The target is a DUF1687 domain-containing protein, or possibly one domain of it, with this sequence: MFRFHKPLDTVTLFHKAGSPASMRVAALLKQVSAQATATATATEDQASDHSAQSAQQQQRAEFDLQITEDAPTPDQLKTILEYIGAPSVGAVIKGARTEAEALRTFKQKPDSFQWPLVVDWNNGRAAAGADESKILKMLNELNKEK

Its site combines helical surfaces, neighboring strands and a loop near the N-terminus. We start from a 69-residue minibinder: QFYLRELFERGKYHETMKQIRYILRRYRKKFEKRPEYYEAIYYALKYLAPGGKREYLEKAVKLVEKLLQ

Co-folded model of the target and the binder:
């Protein structure tokens, strides 16, 4: 007996409604998600290159995109900080230089969390800010399988 | 390393998640043919994803305990 389905990877956008930068990231992620879904559903279709951005040639395995306007929970934040790494802590929590400082600052001042932020939970990666090239690079590192 | 239930019951949820991740990665080849392996990953991610609840983390703990038996 073979299994056809494994759980999809989960990608979360921490989204700031009304922020133009965050809106552009949301649109980017929806496009990437749609392309990944189209690729997955076109396995029988040999000429499946009908995307408007077919020249991008960036393909990611299908994932579950979850967009939230809520700030991260403490456990989510701890995980994000571990993923993004010590040099980038200040990009997640304004003014923070260490993980401990970031956790303390966020608890006292939740608006210190910097939007938007994209997390690929399964692959242990996070991208702070709205740099679309950085986000795409992060998401597409999965093409190297395993 | 196998203190999952104690960590969870003491409210050490982040540490519980780290141990689950470690166990599932370390013993992947041993566990990957068992459905509990994929279910544990699913519930662990449900806990981290938006709308996550401690109930999901506890389900992941139970599944990993079953795998370790």
């Amino acid at each position: 007996m073979f299994r056809f389905h494994k759980p999809l990877d989960t990608v979360t956008l921490f989204h700031k409604a009304g922020s133009p930068a965050s809106m552009r990231v949301a649109a980017l992620l929806k496009q990437v998600s749609a392309q990944a879904t189209a690729t997955a559903t076109a396995t029988e279709d040999q000429a499946s290159d009908h995307s408007a951005q077919s020249a991008q040639q960036q393909q990611r395995a299908e994932f579950d995109l979850q967009i939230t306007e809520d700030a991260p929970t403490p456990d989510q934040l701890k995980t994000i900080l571990e993923y993004i790494g010590a040099p980038s802590v200040g990009a997640v929590i304004k003014g923070a230089r260490t993980e401990a400082e970031a956790l303390r600052t966020f608890k006292q001042k939740p608006d210190s969390f910097q939007w938007p932020l994209v997390v690929d939970w399964n692959n242990g990666r996070a991208a702070a800010g709205a740099d679309e090239s950085k986000i795409l690079k992060m998401l597409n590192e999965l093409n190297k399988e395993k | 390393q196998f203190y999952l239930r104690e960590l969870f019951e003491r409210g050490k949820y982040h540490e519980t998640m780290k141990q689950i991740r470690y166990i599932l990665r370390r013993y992947r080849k041993k566990f990957e043919k068992r459905p509990e392996y994929y279910e544990a990953i699913y519930y662990a991610l449900k806990y981290l994803a938006p709308g996550g609840k401690r109930e999901y983390l506890e389900k992941a703990v139970k599944l990993v305990e079953k795998l370790l038996q």

On the binder's second helix, His14, Lys18 and Arg21 meet the target helix bearing Lys78, Thr79, Glu82 and Tyr83. The binder's third helix runs from the target's Lys6 and Pro7, past Trp121 and Asn122, to Asp75 and Gln76, and binder Pro50 rests on the strands. Every structure and binding effect described here is computed rather than measured. Each step is compared with the working design, the best sequence so far.

The Y47R mutation is predicted to compromise affinity for the target. Tyr47, on the binder's third helix, hydrogen-bonds to target Asp75 and lies against it. Arginine could in principle pair with that acid, but the variant has no reliable pose, suggesting that opposite charge cannot replace the ring's fit.

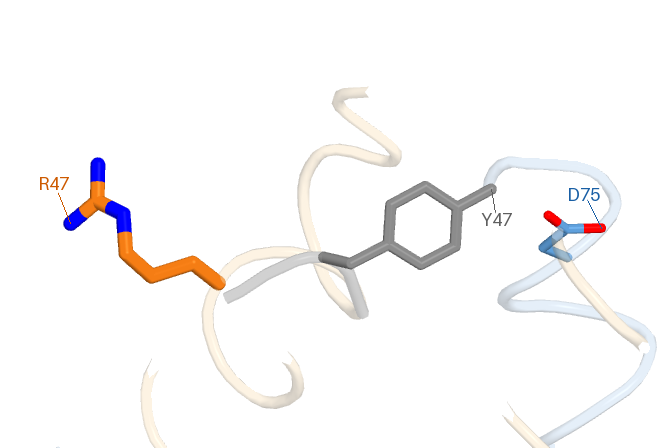
Y47R laid onto the earlier design's pose beside target Asp75, with the old side chain gray, the new one orange and the target blue. Each close-up shows one of several predicted models, with close polar atoms joined by dashes; the text follows the consensus of the predictions, so the two can differ.

The sequence containing L48N is modelled to bind more loosely. Binder Leu48, on the same helix, nestles against target Thr79 and Trp121 and makes a backbone hydrogen bond to Gln76. Asparagine's placement is uncertain, but a polar amide probably covers the tryptophan less well.

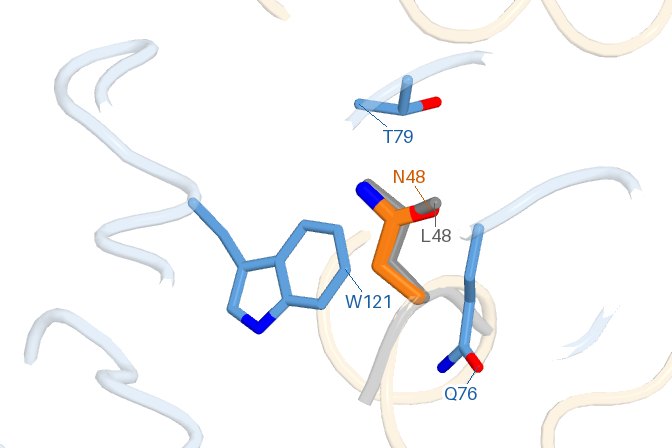
L48N with target Gln76, Thr79 and Trp121.

Y13R yields a binder predicted to grip less firmly than the working design. Tyr13, on the second helix, only grazes target Asp75. With so little contact and no dependable structure for the variant, the cause is unclear.

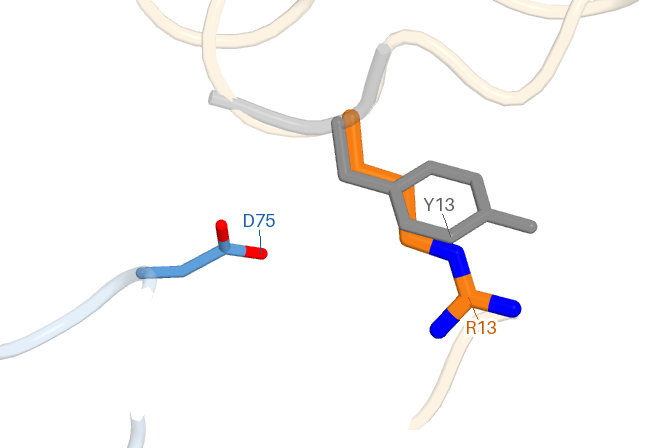
Y13R with target Asp75.

Y42F is expected to weaken binding. The binder's third-helix Tyr42 leans on target Pro7. Phenylalanine keeps the ring and drops only the hydroxyl, so this contact does not explain the loss, and the variant cannot be placed with confidence.

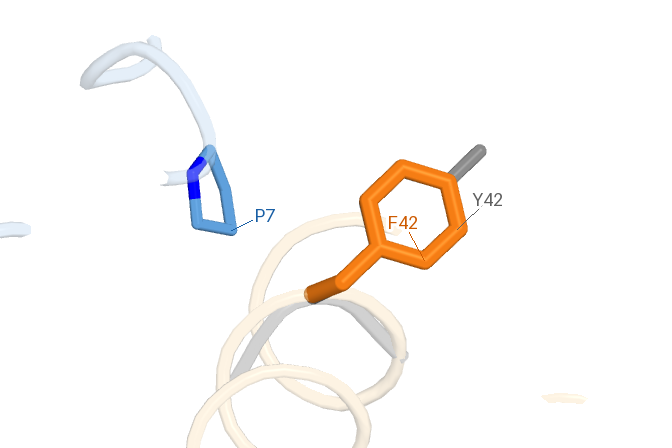
Y42F overlaid on the earlier design's pose, with target Pro7.

The Y13M mutation lowers predicted affinity. Methionine's contacts are unresolved, and binder Tyr13 merely brushes target Asp75. Since charged and nonpolar replacements both lose ground, the ring may matter in a way the contacts do not show.

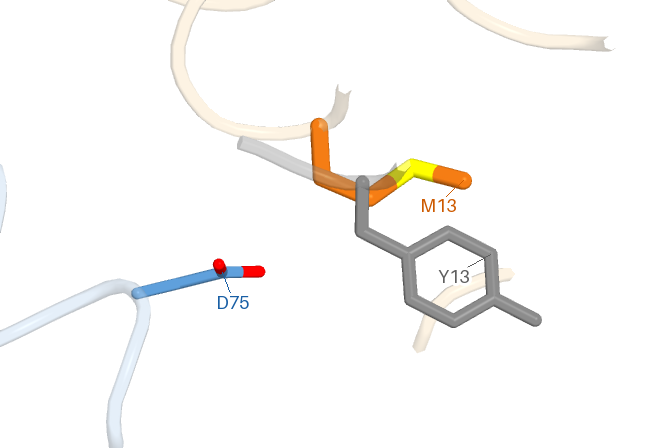
Y13M with target Asp75.

The sequence containing Y38T is computed to bind more loosely. Tyr38, on the binder's third helix, lies across target Lys6 and Pro7. The variant has no settled pose; short, branched threonine may reach this loop poorly, and it is also a weak helix former.

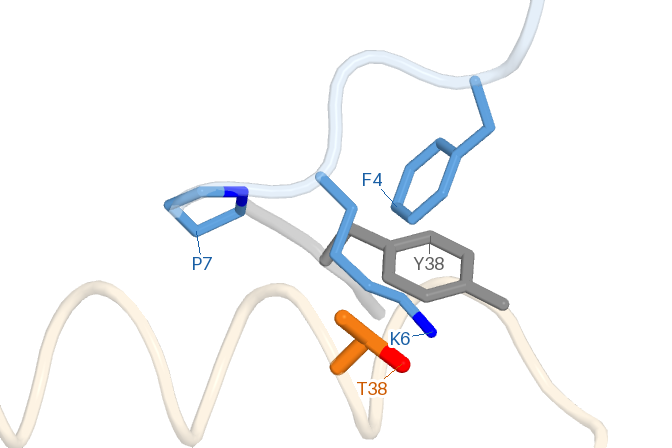
Y38T with target Phe4, Lys6 and Pro7.

Y38E yields a binder predicted to grip about as firmly as the working design. Glutamate gives up target Pro7 but still rests against Lys6, so a ring is not essential here. Its length and negative charge may suit the lysine. With no clear gain, it is not kept.

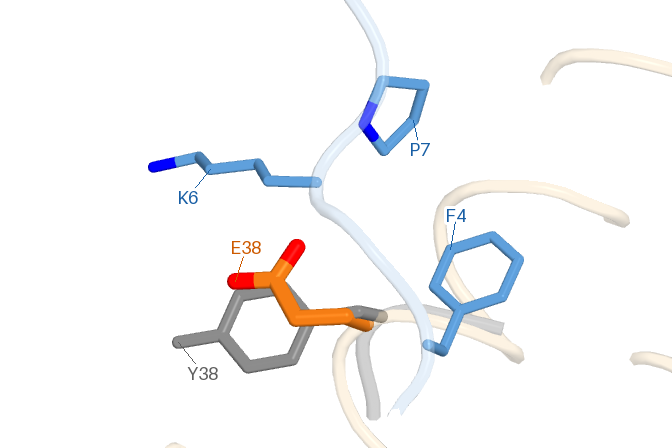
Y38E with target Phe4, Lys6 and Pro7.

L48T is expected to weaken binding. No trustworthy pose emerges, but threonine, like asparagine, is smaller and more polar than leucine. Both results suggest that target Thr79 and Trp121 favor a substantial nonpolar partner.

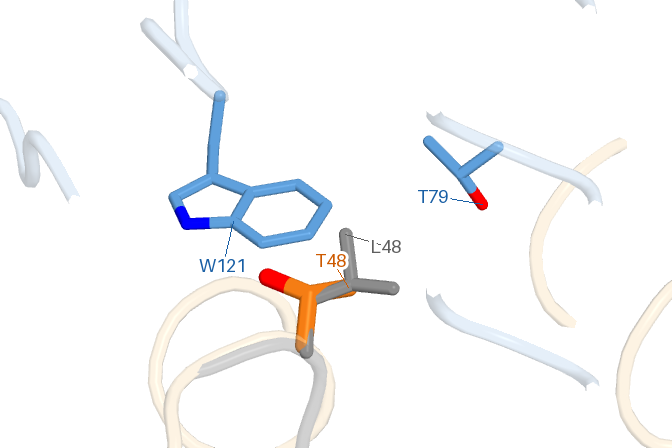
L48T overlaid on the earlier design's pose, with target Thr79 and Trp121.

Together, the I41Q and L45Q mutations compromise predicted affinity. On the binder's third helix, Ile41 has no lasting target contact, while Leu45 sits against target Trp121 and Asn122. The variant's pose is uncertain. Lost hydrophobic surface is a plausible cause, though neither mutation can be singled out.

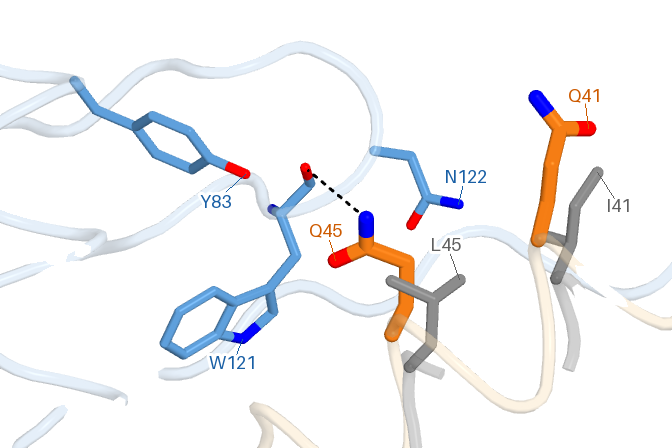
I41Q and L45Q with target Tyr83, Trp121 and Asn122.

The sequence containing H14Y is predicted to bind more tightly. Binder His14 touches target Lys78 and Thr79 and hydrogen-bonds to Glu82. Tyrosine keeps the Lys78 contact and the Glu82 bond, and elsewhere binder Arg28 gains a salt bridge to target Glu145. The larger ring may seat the second helix more favorably. This variant becomes the working design.

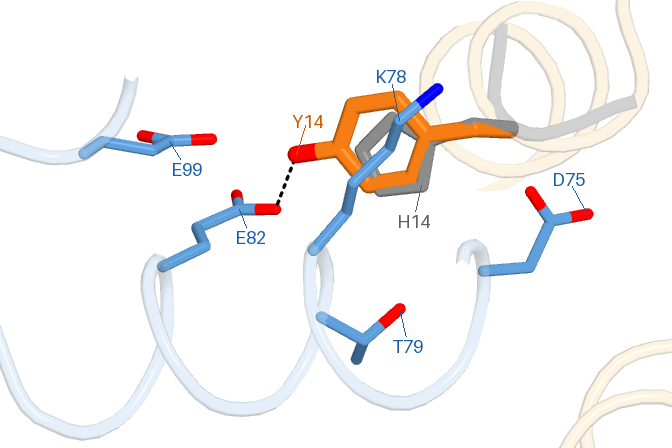
H14Y with target Asp75, Lys78, Thr79, Glu82 and Glu99.

Y47E yields a binder modelled to grip far less firmly. It removes the tyrosine that both covers and hydrogen-bonds to target Asp75, and leaves no reliable pose. Repulsion between two acids could explain why the loss exceeds that with arginine.

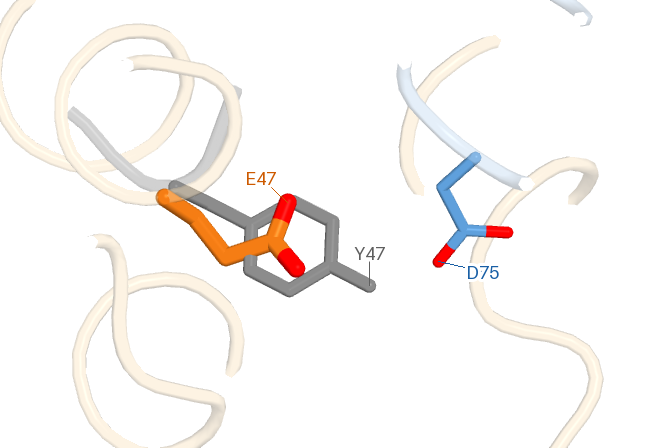
Y47E with target Asp75.

Y38G is expected to weaken binding. In the current working design, binder Tyr38 rests on target Phe4. The variant's placement is unclear, but glycine offers no side chain and tends to loosen helices. As with threonine, it may lack the reach or helical preference that glutamate retains.

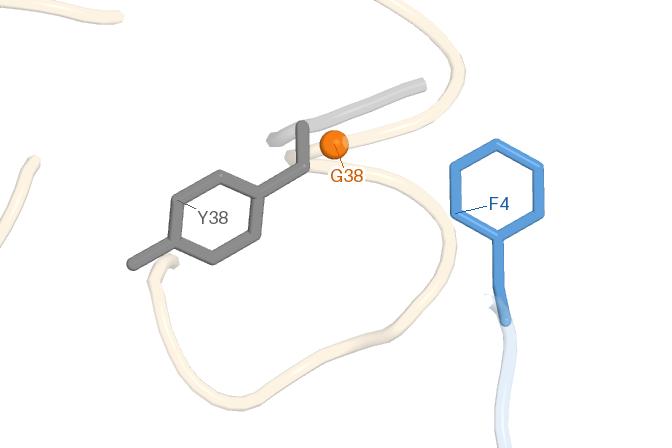
Y38G with target Phe4.

The paired R25K and A49Q mutations boost predicted affinity. On the binder's second helix, Arg25 skims target Lys146, and lysine likewise only skims Glu145 and Lys146. In the loop after the third helix, Ala49 lightly touches target Thr10, Gln66, Gln76 and Trp121, whereas glutamine presses against Thr10 and hydrogen-bonds to it. Meanwhile, binder Arg21 loses its bond to target Tyr83. The new polar contact may help, but this step cannot divide the credit. Both mutations are carried forward.

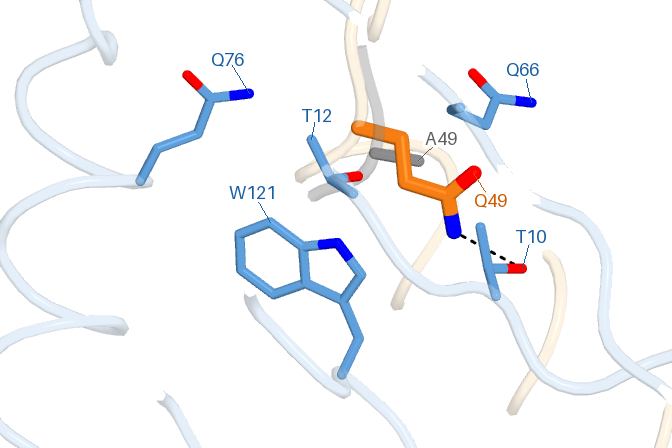
A49Q with target Thr10, Thr12, Gln66, Gln76 and Trp121.

The sequence containing Y14H and L45N is computed to bind far more loosely. It replaces the tyrosine that meets target Lys78, Thr79 and Glu82, along with the leucine against Trp121 and Asn122. Neither new side chain can be placed reliably, and either could contribute to the loss.

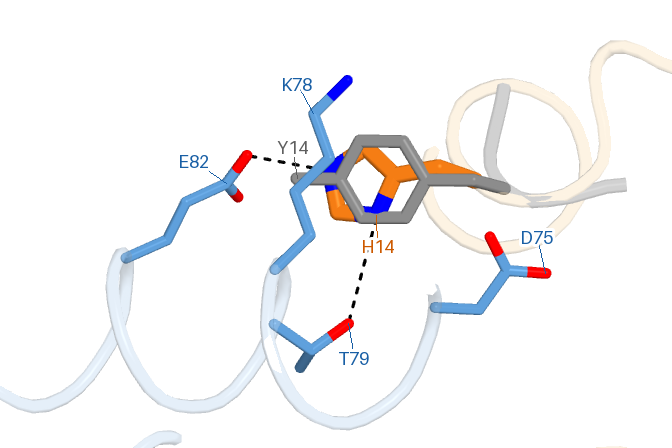
Y14H with target Asp75, Lys78, Thr79 and Glu82.

L45N alone yields a binder predicted to grip far less firmly than the working design, so this mutation suffices for a large loss. The pose is again unresolved. In this sequence, asparagine apparently cannot make up for leucine's packing against target Trp121 and Asn122.

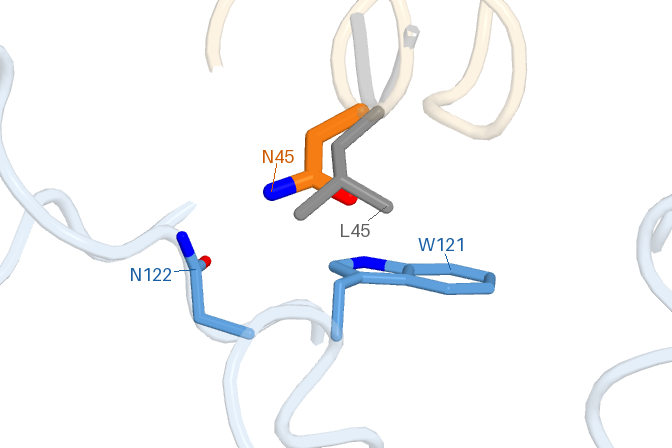
L45N with target Trp121 and Asn122.

Y3H is expected to leave binding about as it is. Neither residue makes steady contact with the target from this loop near the binder's N-terminus, which fits a neutral result. The working design keeps Tyr3.

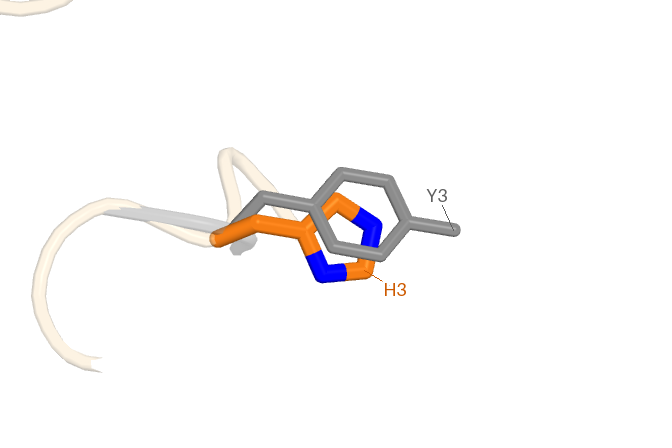
Y3H, with no target residue close enough to draw.

The A44L mutation boosts computed affinity and is kept. Neither alanine nor leucine holds a target contact at this third-helix position, so contacts do not explain the gain. The larger side chain might alter packing within the binder and thereby how the helix is presented.

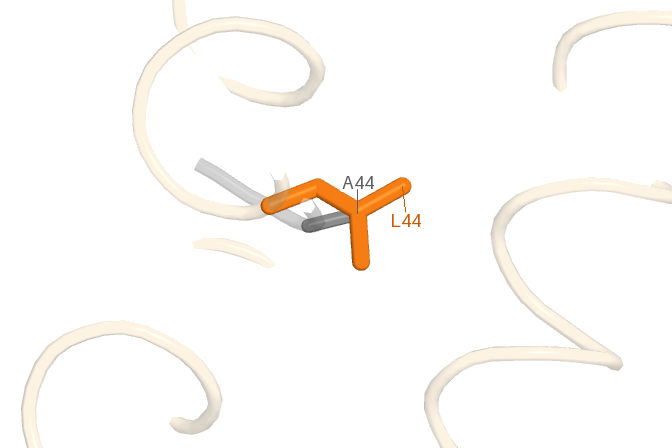
A44L, with no target residue near enough to show.

The sequence containing L45N, now alongside Leu44, is predicted to bind far more tightly and becomes the working design. Where leucine lay against target Trp121 and Asn122, asparagine hydrogen-bonds to Asn122 and the backbone of Leu8, and rests on Thr10. Binder Arg21 also gains a bond to the backbone of target Asn122, while binder Tyr14 trades its hydrogen bond for packing against target Thr79 and Glu82. Binder Tyr42 and Leu48 lose contact with target Pro7 and Thr79, respectively.

Only A44L separates this variant from the earlier single L45N variant. Leu44 may position the helix so that the amide finds partners to repay the cost of leaving water. A rejected mutation can therefore deserve another try once a neighbor changes.

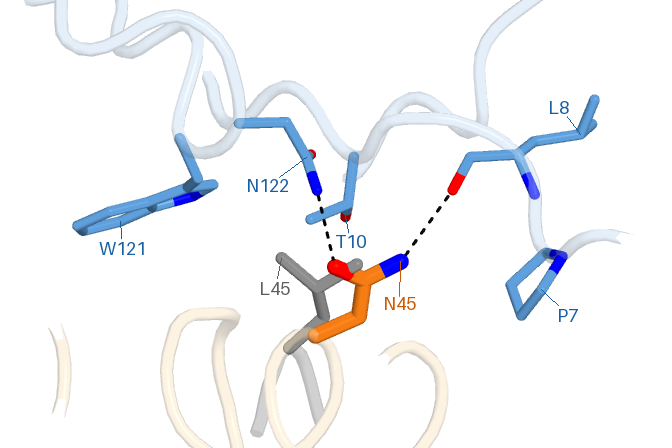
L45N with target Pro7, Leu8, Thr10, Trp121 and Asn122.

The best design carries H14Y, R25K, A44L, L45N and A49Q. It has a confidently modelled interface and is predicted to bind far better than the start. Its sequence is: QFYLRELFERGKYYETMKQIRYILKRYRKKFEKRPEYYEAIYYLNKYLQPGGKREYLEKAVKLVEKLLQ

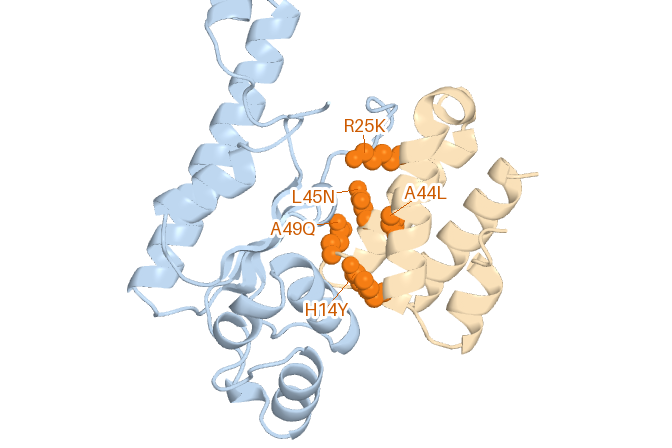
The whole final complex, with the target pale blue, the binder pale orange and side chains that differ from the start as orange spheres.

Against this target, the predictions favor aromatic and nonpolar packing around well-placed amides. On the binder's second helix, Tyr14 covers target Lys78, Thr79 and Glu82, Met17 meets Tyr83, and Arg21 hydrogen-bonds in the final model to Tyr83 and the Asn122 backbone. On the third, they favor tyrosine at 47 for target Asp75, leucine at 48 for Trp121, and asparagine at 45 to bridge Leu8 and Asn122, provided the binder also has Leu44. Binder Gln49 and Pro50 engage the strands, the glutamine bonding to target Thr10. The target's N-terminal loop receives binder Ile41 and Tyr38, the latter replaceable by glutamate in the starting design.

The predictions disfavor charge at binder position 47, especially an acid, as well as small polar residues at 48, threonine or glycine at 38, glutamines at both 41 and 45, and Asn45 without Leu44. They also favor leaving binder Tyr13 and Tyr42 alone, although the contacts do not reveal why.